# Residue replacements in a nanobody against an ArsR-family transcriptional regulator

Target sequence: MTVLPTLESASTQDCRESTSQPALDAEDAKQKASVFKALADPNRLRLLSMVKAEASGESCVCDLTEPLGLGQPTVSHHLKILVDAGLLHREKRGTWAYYSLVPGALDAVAGMVTGL

Starting nanobody sequence: DVQLVESGGGLVQAGGSLRLSCAASGFTFSILAMYWGRQAPGKGREWVSGIYELVNVTAYAKSVKGRFTISRDNAKNTLYLQMNNLKPEDTALYYCARLVRGDDTELYWGQGTQVTVSS

The site was largely helical. The binder's CDR2 lay against a hydrophobic patch formed by target V35, A85, A108 and M112, beside the loop carrying P103, while CDR3 reached target D84, H89 and R90. Residues are numbered sequentially along each chain, not by an antibody scheme.

All structures and binding effects described here were computed, not measured. Each mutant was made from, and compared with, the template, meaning the best design so far.

## L99V

Binder L99, in CDR3, rested against target V102. The valine mutant was inferior by the score. It only grazed V102, suggesting that the shorter side chain lacked the necessary reach.

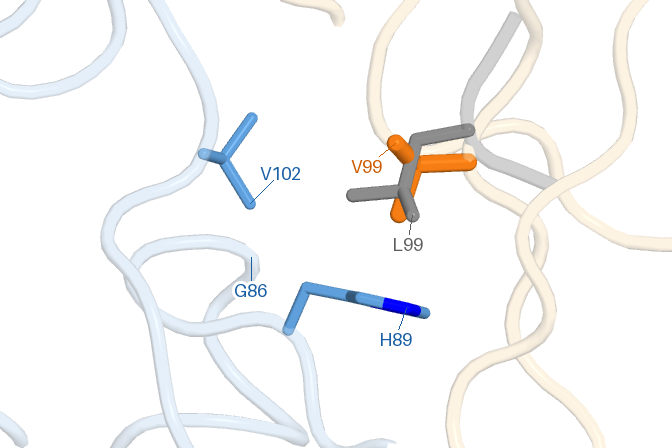
L99V, with the old side chain gray, the new one orange, and target G86, H89 and V102 blue. Each close-up shows one of several predicted models, with close polar atoms joined by dashes; some don't hold up in repeat predictions, and the text doesn't count them.

## R101N

In CDR3, R101 formed a salt bridge with target D84 and a hydrogen bond to its backbone. Asparagine proved far inferior by the score, and no reliable binding geometry emerged. Losing both length and positive charge probably removed an anchor.

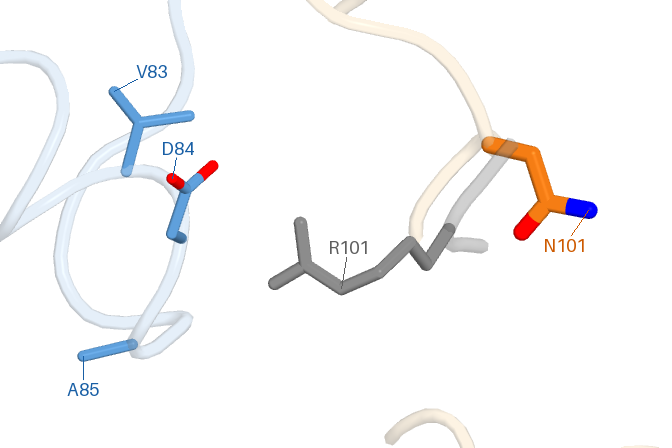
R101N overlaid on the template's pose, with target V83, D84 and A85.

## D104G

Binder D104, also in CDR3, paired with the opposite charge of target R90. By the score, glycine was far inferior, and the binder could not be placed with confidence. Glycine cannot form that salt bridge and may also have loosened the loop.

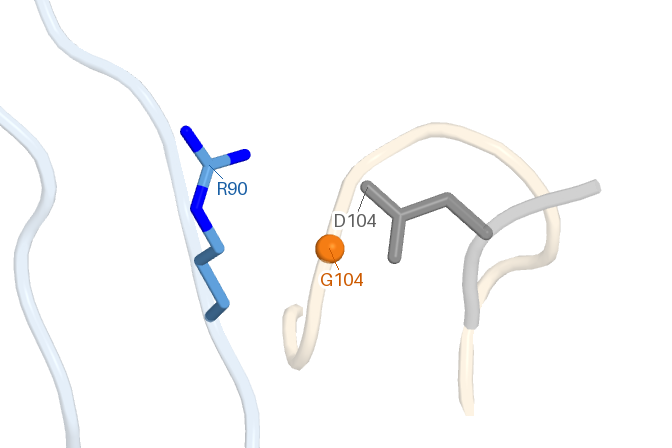
D104G overlaid on the template's pose, with target R90.

## V55T

V55, in CDR2, touched target V35, A108 and M112 and made a backbone hydrogen bond to K32. This replacement was far inferior by the score, leaving the complex uncertain. Threonine resembles valine in shape, so the likely cost was a hydroxyl among nonpolar side chains.

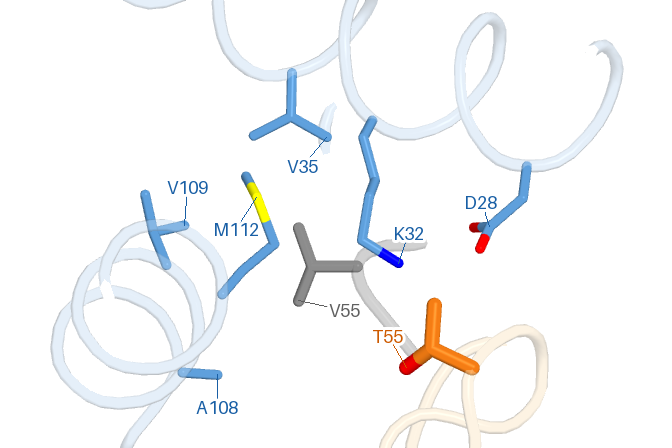
V55T overlaid on the template's pose, with target K32, V35, A108 and M112.

## Y52L

CDR2 residue Y52 lay across target P103, G104, A105 and A108, hydrogen-bonding to the P103 backbone. Leucine gave a far inferior score and no dependable pose. It remained hydrophobic, but presumably could not substitute for a flat ring bearing a hydroxyl.

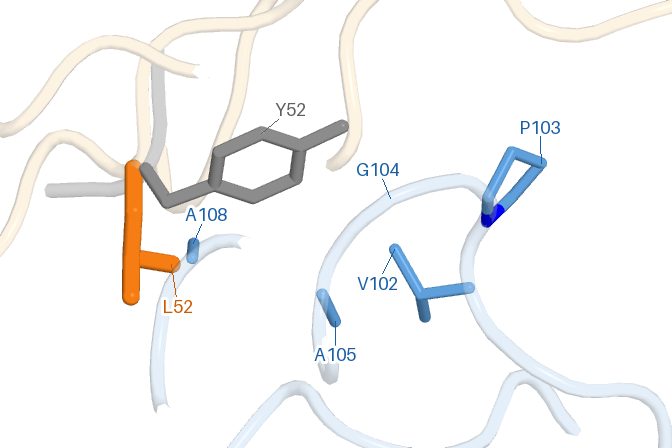
Y52L overlaid on the template's pose, with target P103, G104, A105 and A108.

## V55L

Binder V55, seated against target V35, A108 and M112, was next lengthened to leucine. The mutant was superior by the score and became the template. L55 kept those contacts and the backbone bond to K32 while reaching target V109, probably filling the hydrophobic patch more completely.

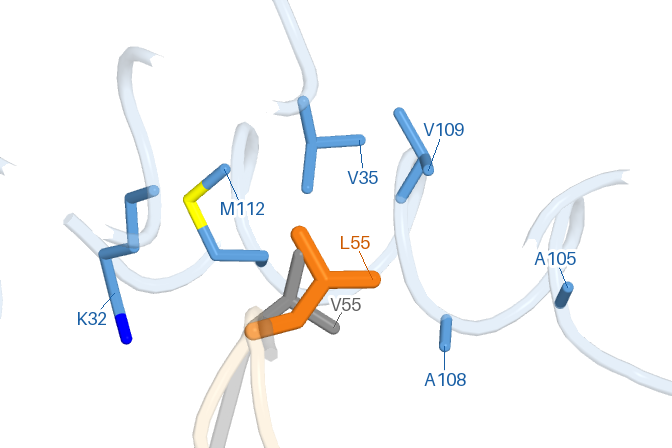
V55L with target K32, V35, A108, V109 and M112.

## R101S

Binder R101 still held target D84 through packing, a salt bridge and a hydrogen bond. Serine was far inferior by the score. It made no lasting contact, and the binder shifted, its Y35 and W47 now touching target H89. This again suggested that arginine helped fix the orientation.

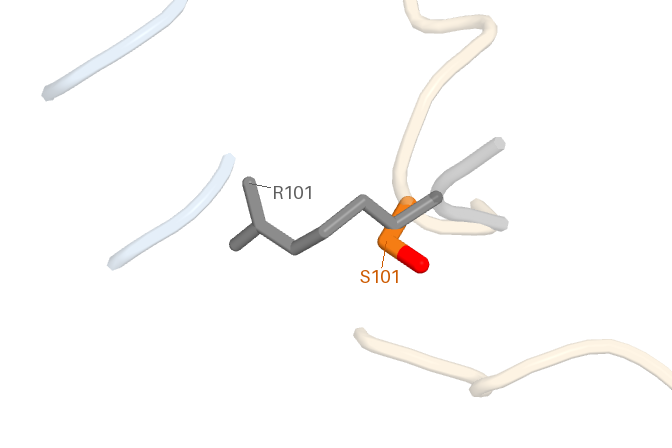
R101S, with the template overlaid on the new pose and no target residue near enough to draw.

## A59K

The small CDR2 residue A59 sat against target D107 and A108. With lysine, the design was far inferior by the score and had no trustworthy placement. Despite the acidic neighbor, there may have been too little room for a long side chain.

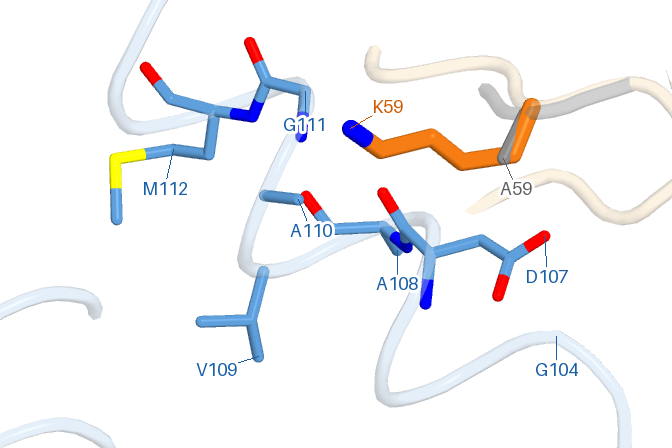
A59K overlaid on the template's pose, with target G104, D107, A108 and G111.

## L55I

Binder L55 contacted target V35, A108, V109 and M112. Its isomer, isoleucine, was far inferior by the score, with no convincing binding mode. Shape apparently mattered, although branching near the backbone cannot be the whole explanation, since valine had been tolerated.

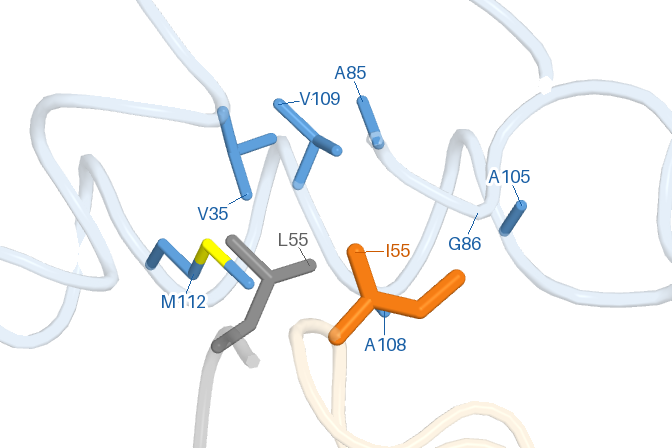
L55I with target V35, A108, V109 and M112.

## L54I

The adjacent binder residue, L54, leaned on target V35 and A85. Here too, the score rated isoleucine far inferior. I54 touched target Q31 instead, so moving the branch probably drew the side chain off the hydrophobic patch.

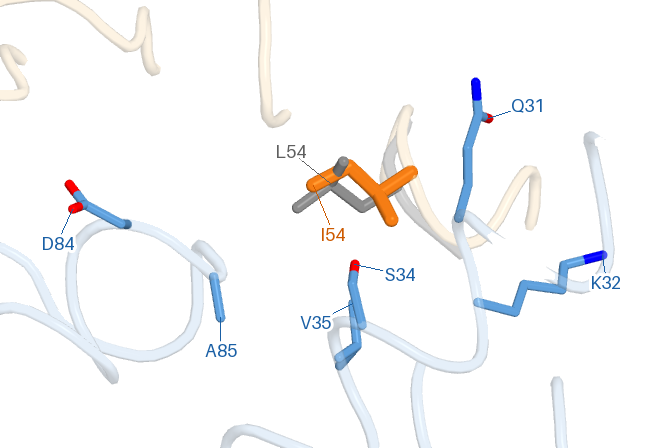
L54I with target Q31, V35 and A85.

## L99N

Binder L99, against target V102, was exchanged for a polar residue of similar size. The result was inferior by the score. The binder adopted another pose, with N99 hydrogen-bonded to target D84, which apparently did not repay the lost nonpolar contact.

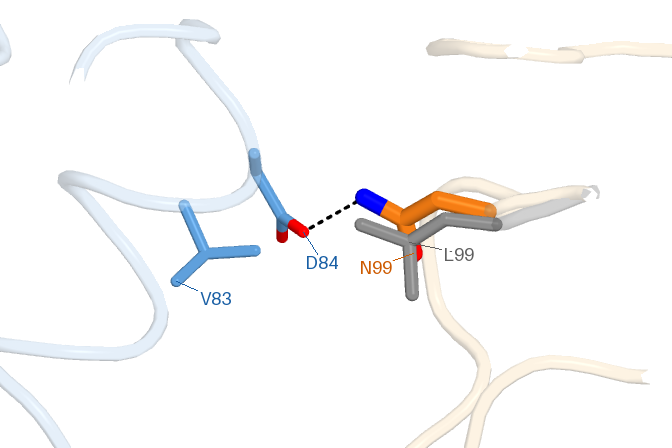
L99N, with the template overlaid on the new pose, beside target V83 and D84.

## Y52Q

Binder Y52 bonded to the target's P103 backbone and covered G104, A105 and A108. Glutamine was far inferior by the score and left the docking unresolved. Together with Y52L, this suggested that neither hydrogen-bonding capacity nor hydrophobicity alone could replace tyrosine.

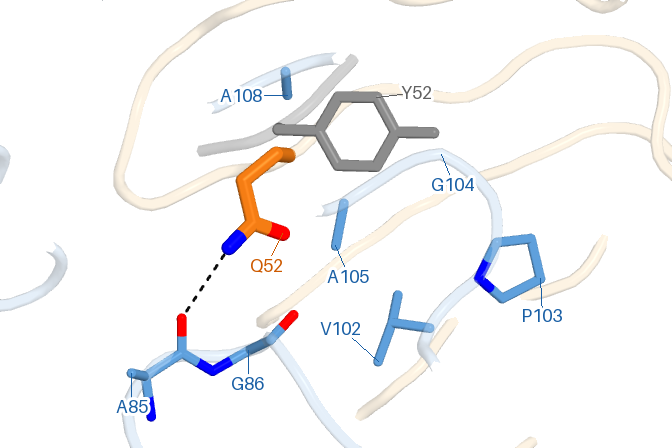
Y52Q with target P103, G104, A105 and A108.

## Y35R

In CDR1, Y35 pressed against target P103. The arginine mutant came out far inferior by the score, without a credible bound arrangement. Aromatic rings pack well against proline, and a flexible, charged side chain probably offered a poorer surface.

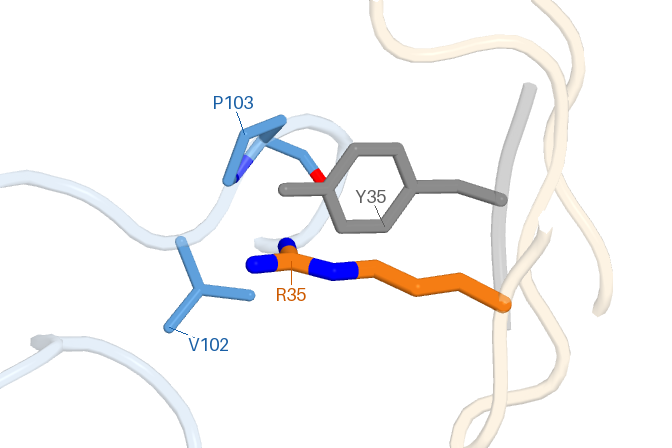
Y35R with target V102 and P103.

## V57E

V57, in CDR2, touched target A108 and M112. Glutamate was superior by the score and was carried forward alongside L55. E57 touched the same residues, so the contacts did not explain the gain.

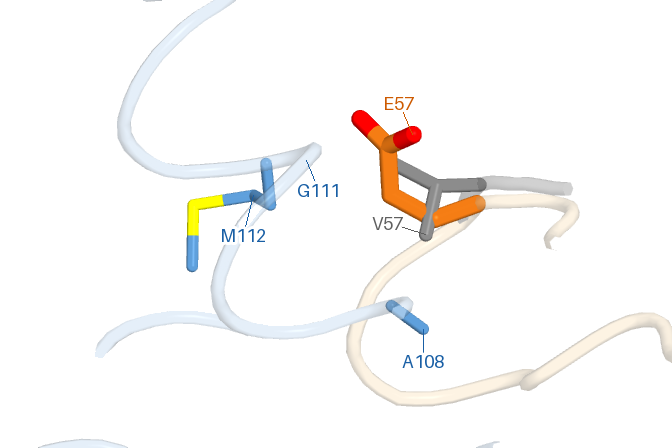
V57E with target A108, G111 and M112.

## L54R/T105S

Binder L54 met target V35 and A85, while T105 in CDR3 met target V83. The double mutant was roughly equivalent by the score and was not retained. R54 kept the V35 contact and hydrogen-bonded to target S34 and the D84 backbone. However, S105 only brushed the target, binder R101 lost its bond to that backbone, and binder L99 lost contact with target H89. Gains and losses may have cancelled.

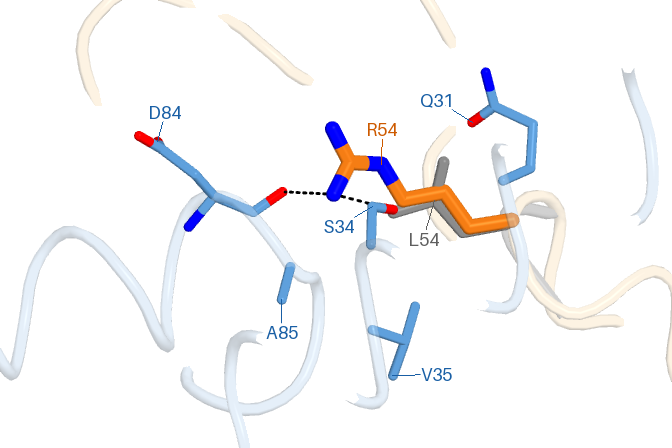
L54R with target S34, V35, D84 and A85.

## A33V/E57Y

A33, in CDR1, scarcely reached target V102, and binder E57 lay against target A108 and M112. This pair was superior by the score, and both replacements entered the template. V33 now rested on V102, while Y57 added contact with target G111 and a hydrogen bond to its backbone. Elsewhere, binder Y52 and A59 lost packing against target P103 and D107, respectively. Fuller surface coverage probably helped, but neither replacement could be credited alone.

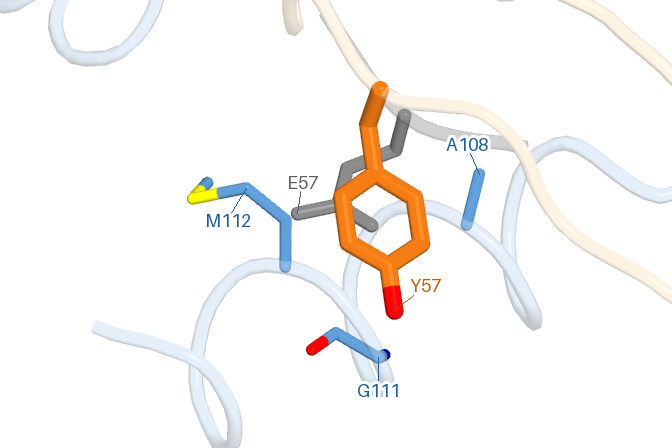
E57Y with target A108, G111 and M112.

## F29G

F29, in CDR1, had no persistent contact with the target. By the score, glycine was superior, and it joined the template. G29 made no lasting contact either, but binder L99 moved from target V102 to G86, binder T105 gained a hydrogen bond to target D84, and binder Y57 lost its bond to target G111. The benefit was presumably indirect, perhaps through loop rearrangement.

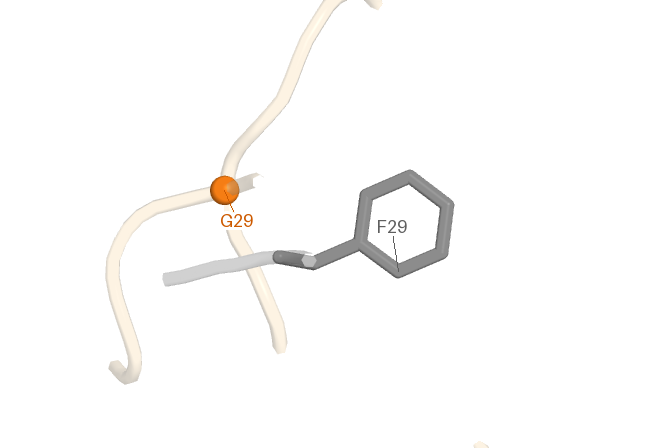
F29G, with no target residue near enough to draw.

## Y57F

Binder Y57 covered target A108, G111 and M112. Removing its hydroxyl left the score essentially unchanged, and the template kept tyrosine. F57 made the same contacts, implying that the hydroxyl contributed little.

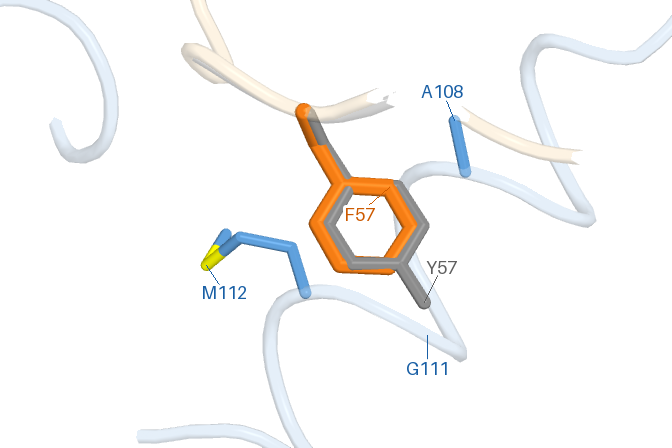
Y57F with target A108, G111 and M112.

## The resulting design: F29G/A33V/V55L/V57Y

The best design was far superior to the starting nanobody by the score, and its interface was predicted with confidence.

Final sequence: DVQLVESGGGLVQAGGSLRLSCAASGFTGSILVMYWGRQAPGKGREWVSGIYELLNYTAYAKSVKGRFTISRDNAKNTLYLQMNNLKPEDTALYYCARLVRGDDTELYWGQGTQVTVSS

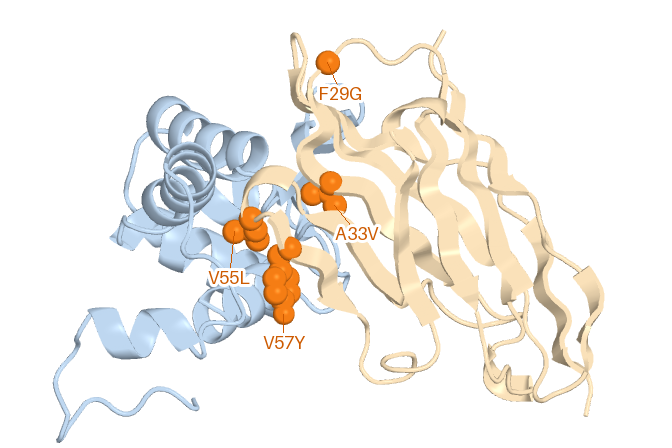
The whole final complex, with the target pale blue, the binder pale orange, and side chains differing from the start as orange spheres.

## What this target wants from a binder

The predictions favored a closely fitted, largely hydrophobic CDR2 against the target's helices. On the binder, this meant leucine at 55 to reach target V109, tyrosine at 52 to bond to the target's P103 backbone, and a small residue at 59. Position 57 was more permissive, accepting glutamate, tyrosine or phenylalanine. Leucine suited 54, although arginine was tolerated alongside T105S.

Around this core, they favored binder Y35 against target P103, leucine at 99, and R101 beside target D84. Binder D104 was preferred to glycine, although its salt bridge was absent from the final interface. Binder V33 was favored in combination with Y57, and G29 apparently acted indirectly.

The replacements to avoid, for predicted binding, were isoleucine at 54 or 55, threonine at 55, lysine at 59, valine or asparagine at 99, short neutral residues at 101, and those that removed the rings at 35 and 52.